# Side-chain swaps in a nanobody against a bacterial serine/threonine dehydratase

The starting design was a nanobody modelled against a bacterial serine/threonine dehydratase.

Target: MVTHSSGNHGQALAYAARAAGAPCTVVIPEGAPAIKIDQVRALGATVVIVPPAERLTEARRIAEAAGLTLIPPFDDRSIIAGQGTVGLEIVEQAPDVDVVLVPVGGGGLASGTAAAVKALAPHVAVIGVEPEYAADARDSLAAGEVVVWDLADTYRTSADGLRTNLSELTLAHLGRYLDGIVTVTEDEIRAANARLVRDARLVVEPSGAVTTAARMFRAGELPGGRTVAVVSGGNIDPALLATLATL

Starting nanobody: QVQLQESGGGLVQAGDSLRLSCTTSGSISSIKTMGWFRQAPGEEREFGASIYKDDSAYYADSVKGRFTISRDNAKNTVYLQMNSLKAEDTAVYYCAAANYYILFNEEFYDYWGQGTQVTVSS

Structure prediction before any mutation:
Amino acid sequence: MVTHSSGNHGQALAYAARAAGAPCTVVIPEGAPAIKIDQVRALGATVVIVPPAERLTEARRIAEAAGLTLIPPFDDRSIIAGQGTVGLEIVEQAPDVDVVLVPVGGGGLASGTAAAVKALAPHVAVIGVEPEYAADARDSLAAGEVVVWDLADTYRTSADGLRTNLSELTLAHLGRYLDGIVTVTEDEIRAANARLVRDARLVVEPSGAVTTAARMFRAGELPGGRTVAVVSGGNIDPALLATLATL
Amino acid sequence: QVQLQESGGGLVQAGDSLRLSCTTSGSISSIKTMGWFRQAPGEEREFGASIYKDDSAYYADSVKGRFTISRDNAKNTVYLQMNSLKAEDTAVYYCAAANYYILFNEEFYDYWGQGTQVTVSS
């Protein structure tokens, strides 16, 4: 099995492949946090480090050369449908919700969540959140086509799980189901991350804090009412966690 | 209080152009999104275009490439330039505003104009 992922998808695939006794290769972009790389290797997967622009191309090459199955994290209909379970759970557990905030990277989680929420509770606003230095989904929605940001800009965000551009499939889903999109700054992400660690006792990586940052600092840009902020990703660097805990 | 006033509607021939205007007044500093919606006879109201405070513009597929949303902040006015008009563009056009960054869902627009009729004959 081969995937291109900087984080949690690659670890999940490596774990499943080890349990099945199957070979697994994870193609990871340069600059991925060392903890994420180390965790994938510890699960017995082969890690291939590539320039960020070459992730998909190199993953396809490895899959073809070795006769392996490519498992993409976000641009497959079955992966998007699986992400929709978050939206189902939100509506079931918080039936009086007014607003759902969802992080946008490659768009799989946001697409699945928005589609599910709109199907079950169409009055609920679903708002995407991006880092200021990786706001390619906003630009893609405006253009009606996939926009890819310069890697020099996207590597300025600490939210490394949100650096990925949309696919044609995720753009189509977001263009149909997403009600709004906002951005947050790096300082806002850091403050929200610290709040989640210190006050909510949640071990959360920066990518998982963008929706909380939007709720804390962008309230004037969001519809009001009862809000669910999707918090995803717990693969935080221990040194960063210690820093956030003392803020 | 925000008030929206549309103008520029009328009767035109297929292939013609028309420009709609929407002038805003009142407590407009909180407005993040301006939009144009339309309702054809016997149909549900549908999204046409929206523009954010930072001039990012979004369009329905049915009007993309033919319609352009823009604004003049000095006049507190938003425009919808409609080119290559078709009979199916016949509708009442509504200006809308939101205190939030909203794409296309009319449920989240806070303020509405009274509408202006656009009729396109073949």

Numbering runs sequentially along each chain, without an antibody scheme. All structures and binding outcomes here were computed rather than measured.

The nanobody leaned mainly on its CDR3 loop. Binder Tyr101 and Leu103 made backbone-to-backbone hydrogen bonds with target Glu221 and Asp179, respectively, while neighbouring side chains covered the surrounding surface. In CDR2, Tyr58 rested on the target helix bearing Leu141 and Ala142.

Step 1. Glu107Arg changed a CDR3 residue that had no lasting contact with the target. Predicted binding was stronger, and this became the running best. The arginine lay against target Pro122 and His123 and hydrogen-bonded to the Pro122 backbone, probably helped by its reach and by donor groups that glutamate lacks.

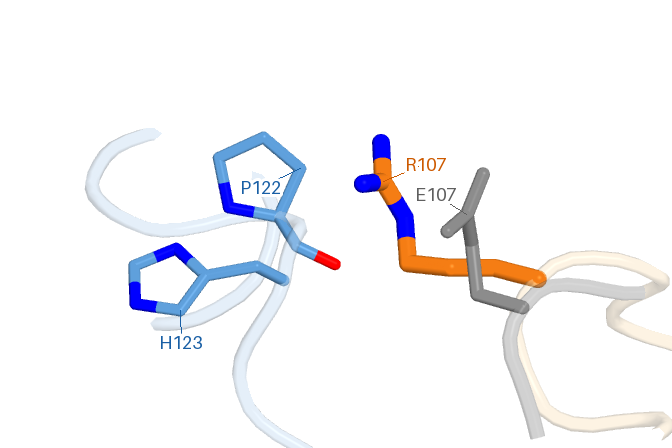
Glu107Arg beside target Pro122 and His123, with the old side chain gray, the new one orange and target residues blue. Here and below, any dashes link polar atoms that lie close in one sampled model; the text counts only contacts that most of the models share.

Step 2. Tyr100Phe removed the hydroxyl from a CDR3 ring resting on target Glu221, Leu222 and Pro223. Predicted binding hardly moved, so tyrosine stayed. Phenylalanine made the same contacts, suggesting that the hydroxyl contributed little.

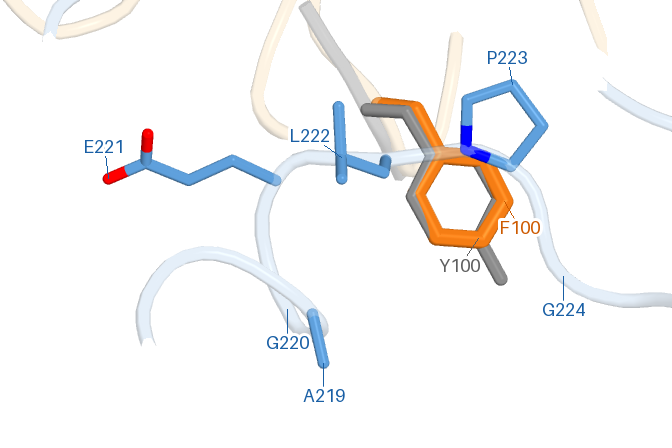
Tyr100Phe with target Glu221, Leu222 and Pro223.

Step 3. Ser56Phe enlarged a CDR2 residue that only grazed target Arg138. The swap strengthened predicted binding and was carried forward. The ring packed against Arg138 and Ala142, plausibly covering surface that serine could not reach. Binder Tyr58 traded its Ala142 contact for a hydrogen bond to the target's Gly175 backbone, and Lys64 and Phe108 also lost contacts.

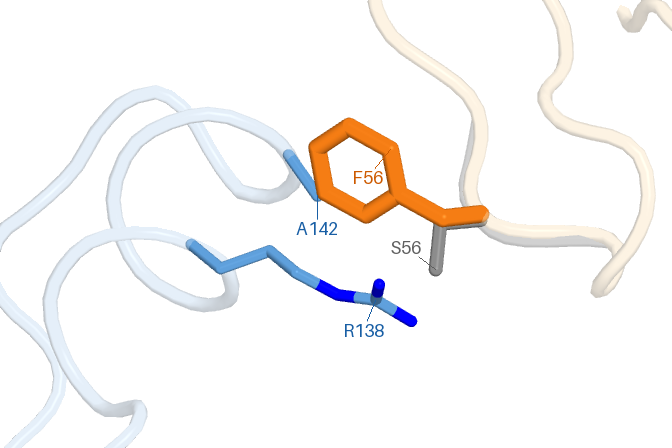
Ser56Phe with target Arg138 and Ala142.

Step 4. Tyr100Met put a flexible chain in place of the ring on target Glu221, Leu222 and Pro223. Binding was predicted to be weaker, and tyrosine remained. Methionine kept Leu222 and Pro223 but left Glu221, which binder Lys32 now touched. A flat ring may fit this loop better.

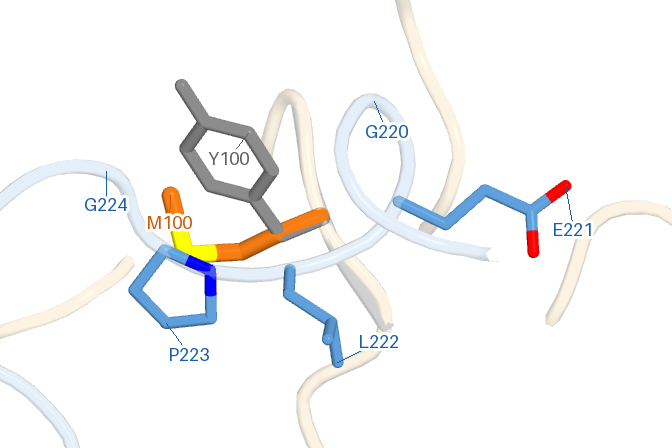
Tyr100Met with target Glu221, Leu222 and Pro223.

Step 5. Tyr100Arg offered that same target loop a positive charge. Predicted binding came out weaker than for the running best. Arginine packed on Leu222 and Pro223 and even hydrogen-bonded to the Leu222 backbone, but missed Glu221. With phenylalanine tolerated and both flexible chains disfavored, the aromatic ring seemed to be what mattered.

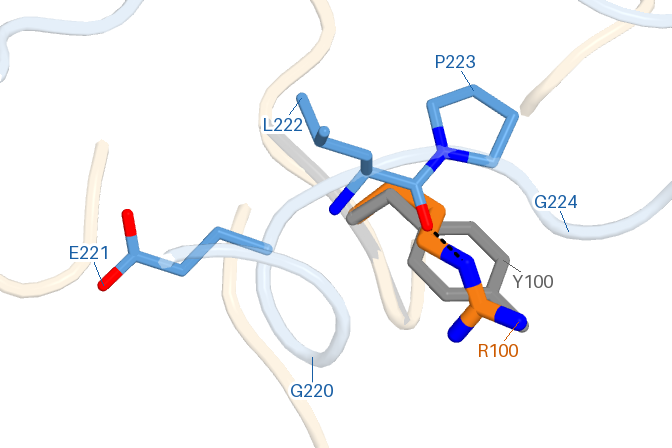
Tyr100Arg with target Glu221, Leu222 and Pro223.

Step 6. Tyr52Arg replaced a CDR2 residue that packed on target Ile181 and hydrogen-bonded to its backbone. Stronger predicted binding made this the running best. Arginine kept only the hydrogen bond. Elsewhere, binder Ile102 met target Asp179, Phe108 regained Val124, and Arg107's bond to Pro122 reappeared. Losses included binder Asp54's salt bridge with Arg138 and Tyr58's bond to Gly175. The benefit may have come from CDR3 settling differently, though these mixed changes leave the cause unclear.

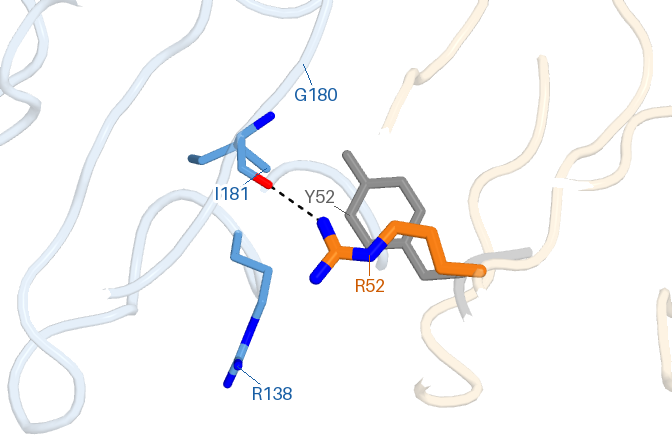
Tyr52Arg with target Arg138, Gly180 and Ile181.

Step 7. Tyr101Arg altered the CDR3 residue that lay on target Val182 and Glu221 and paired with the latter's backbone. Predicted binding was far weaker, and the swap was dropped. The complex could not be modelled with confidence, so no new contacts could be read. A charged group may be a poor partner for the nonpolar Val182.

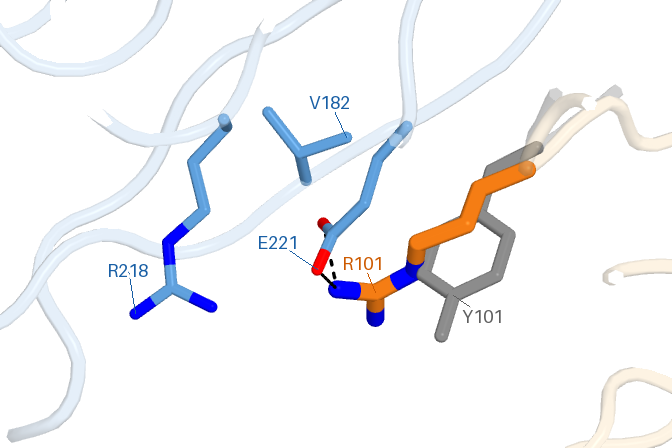
Tyr101Arg with target Val182, Arg218 and Glu221.

Step 8. Phe56Met exchanged the ring on target Arg138 and Ala142 for another hydrophobic side chain. With predicted binding about level, phenylalanine was retained. Methionine touched only Arg138, while binder Tyr58 took over Ala142 and some CDR3 contacts shifted. The position appeared to need nonpolar bulk more than a ring.

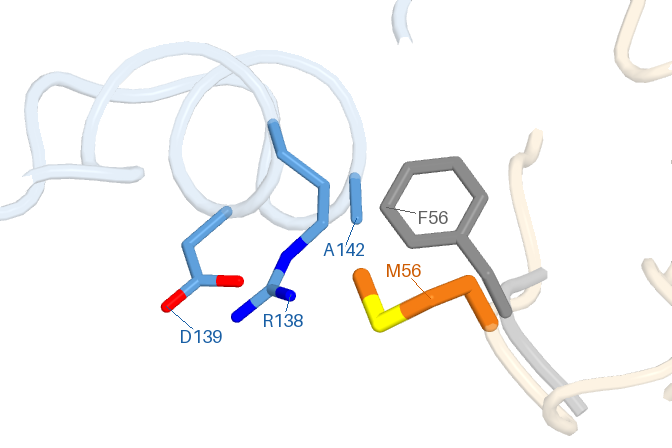
Phe56Met with target Arg138, Asp139 and Ala142.

Step 9. Asn99His changed a CDR3 residue that just brushed target Gly220. The result was weaker predicted binding, and asparagine stayed. Histidine made the same faint contact, so the interface offered no explanation.

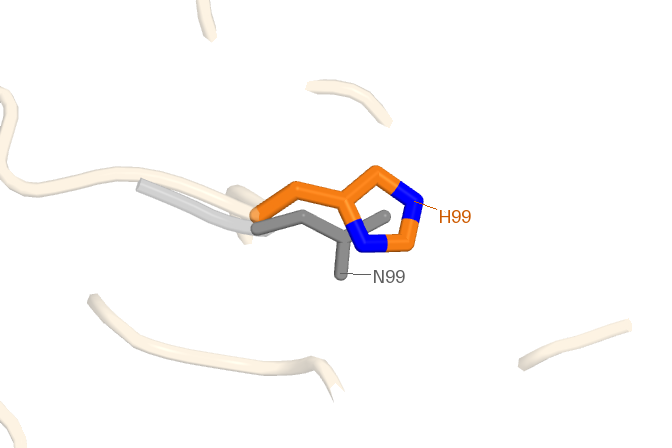
Asn99His, with no target residue near enough to be drawn.

Step 10. Phe108Ile substituted a shorter, branched side chain for the CDR3 ring spanning target His123, Val124, Ala125 and Asp179. Predicted binding weakened sharply, leaving the running best in place. Isoleucine reached only Ala125 and Asp179, and binder Arg107 lost its packing on Pro122 and His123. The ring probably both filled this site and supported its neighbour.

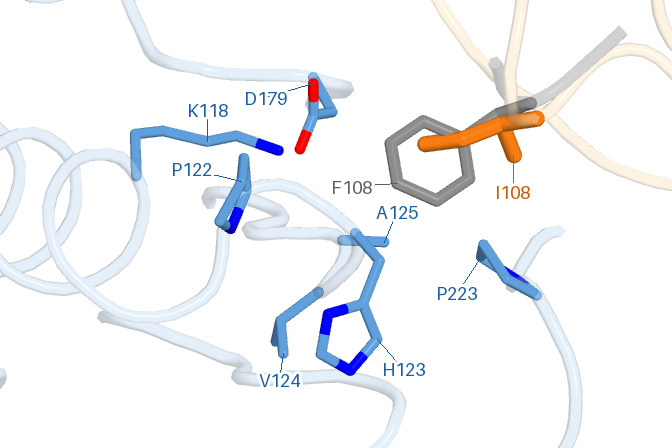
Phe108Ile with target His123, Val124, Ala125 and Asp179.

Step 11. Phe108Glu placed an acid where that ring lay. Here too, binding was predicted to be much weaker. Glutamate merely skimmed target His123, Ala125 and Pro223, and binder Phe104 and Arg107 each lost some packing. Beyond the missing ring, a negative charge near target Asp179 was probably unfavorable.

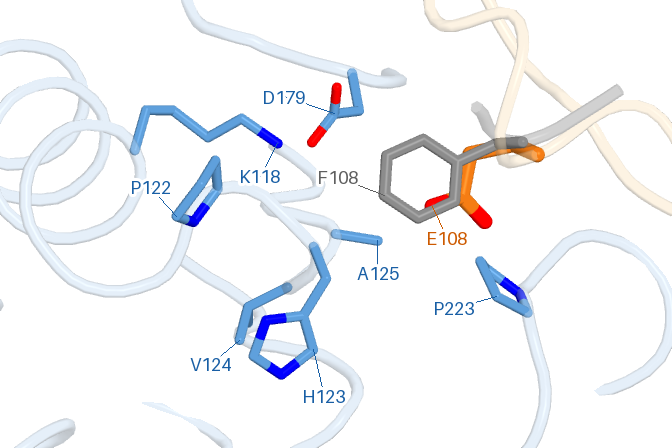
Phe108Glu with target His123, Ala125, Asp179 and Pro223.

Step 12. Phe108Trp tried a larger ring on the same patch. Predicted binding was weaker, though less drastically, and phenylalanine was kept. Tryptophan preserved the ring's contacts and added a hydrogen bond to target Asp179. However, binder Ile102 lost Asp179 and Arg107 lost Pro122, suggesting that the extra bulk displaced them.

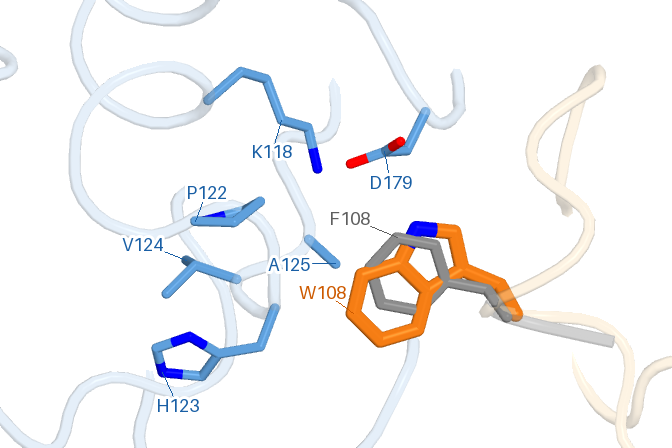
Phe108Trp with target Pro122, His123, Val124, Ala125 and Asp179.

Step 13. Tyr101Val shrank the side chain covering target Val182 and Glu221. This gave weaker predicted binding and was not adopted. Valine kept both contacts and the backbone hydrogen bond, but presumably buried less surface. Together with the arginine result, this pointed to a large, uncharged side chain.

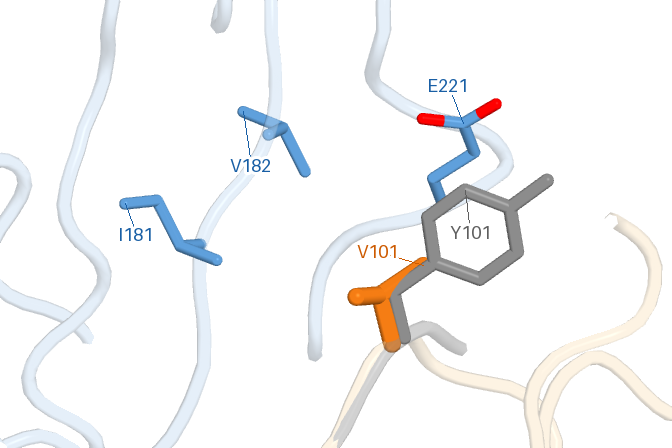
Tyr101Val with target Ile181, Val182 and Glu221.

Step 14. Phe104Ser removed a CDR3 ring lying across target Gly175, Arg176, Tyr177 and Leu178. Predicted binding was essentially unchanged, and the running best stood. Serine made no persistent contact, so the ring's broad footprint apparently added little.

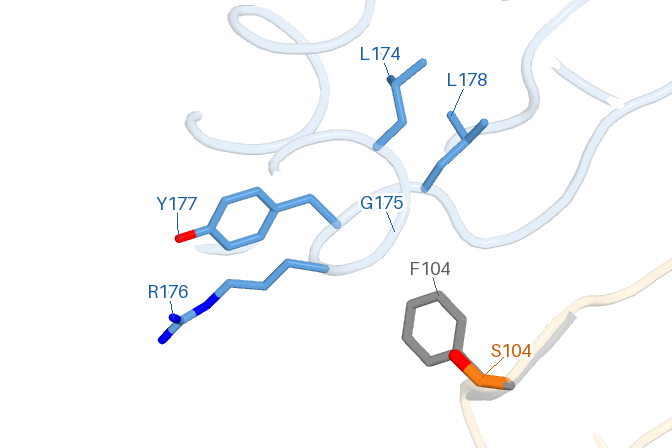
Phe104Ser with target Gly175, Arg176, Tyr177 and Leu178.

Step 15. Asn105Gly deleted a CDR3 side chain that hydrogen-bonded to target Asp179. Far weaker predicted binding ruled the swap out. Glycine had no stable contact, and binder Arg107 lost its packing on Pro122 and sat near the like-charged target Lys118. Both the missing bond and glycine's flexibility may have unsettled the loop.

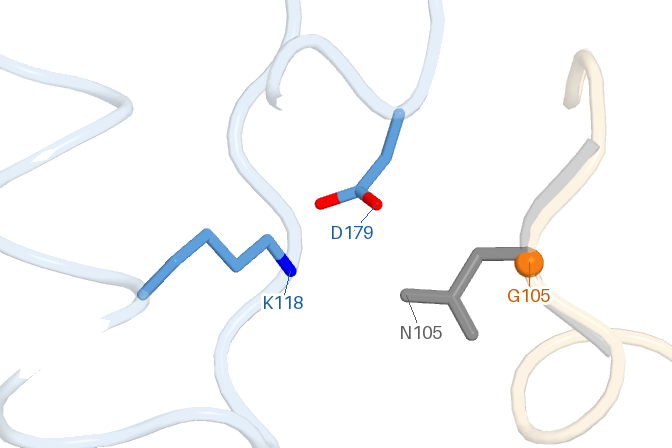
Asn105Gly with target Lys118 and Asp179.

The best design overall carried Tyr52Arg + Ser56Phe + Glu107Arg. Its predicted binding was much stronger than that of the start, and its interface was modelled with confidence.

Final nanobody: QVQLQESGGGLVQAGDSLRLSCTTSGSISSIKTMGWFRQAPGEEREFGASIRKDDFAYYADSVKGRFTISRDNAKNTVYLQMNSLKAEDTAVYYCAAANYYILFNERFYDYWGQGTQVTVSS

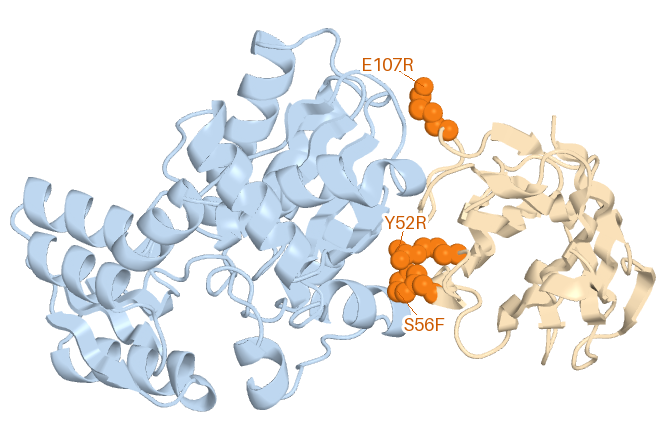
The final complex, with the target pale blue, the binder pale orange and the changed side chains as orange spheres.

Against this target, the predictions favor a CDR3 paired with the backbone of Asp179 and Glu221. They favor tyrosine at binder position 101 over target Val182, asparagine at 105 bonded to Asp179, and phenylalanine at 108 on His123 through Ala125. Binder position 100 suits an aromatic ring against target Leu222 and Pro223. Arginines at 52 and 107 can reach the target backbone at Ile181 and Pro122, respectively, and position 56 prefers a sizeable hydrophobe beside Arg138.

The predictions argue against arginine or valine at 101, glycine at 105, flexible chains at 100, histidine at 99, and a smaller, acidic or larger residue at 108. Position 104 looks more forgiving. Contacts alone are an unreliable guide, since an added hydrogen bond can accompany weaker predicted binding and a well-packed ring can be dispensable.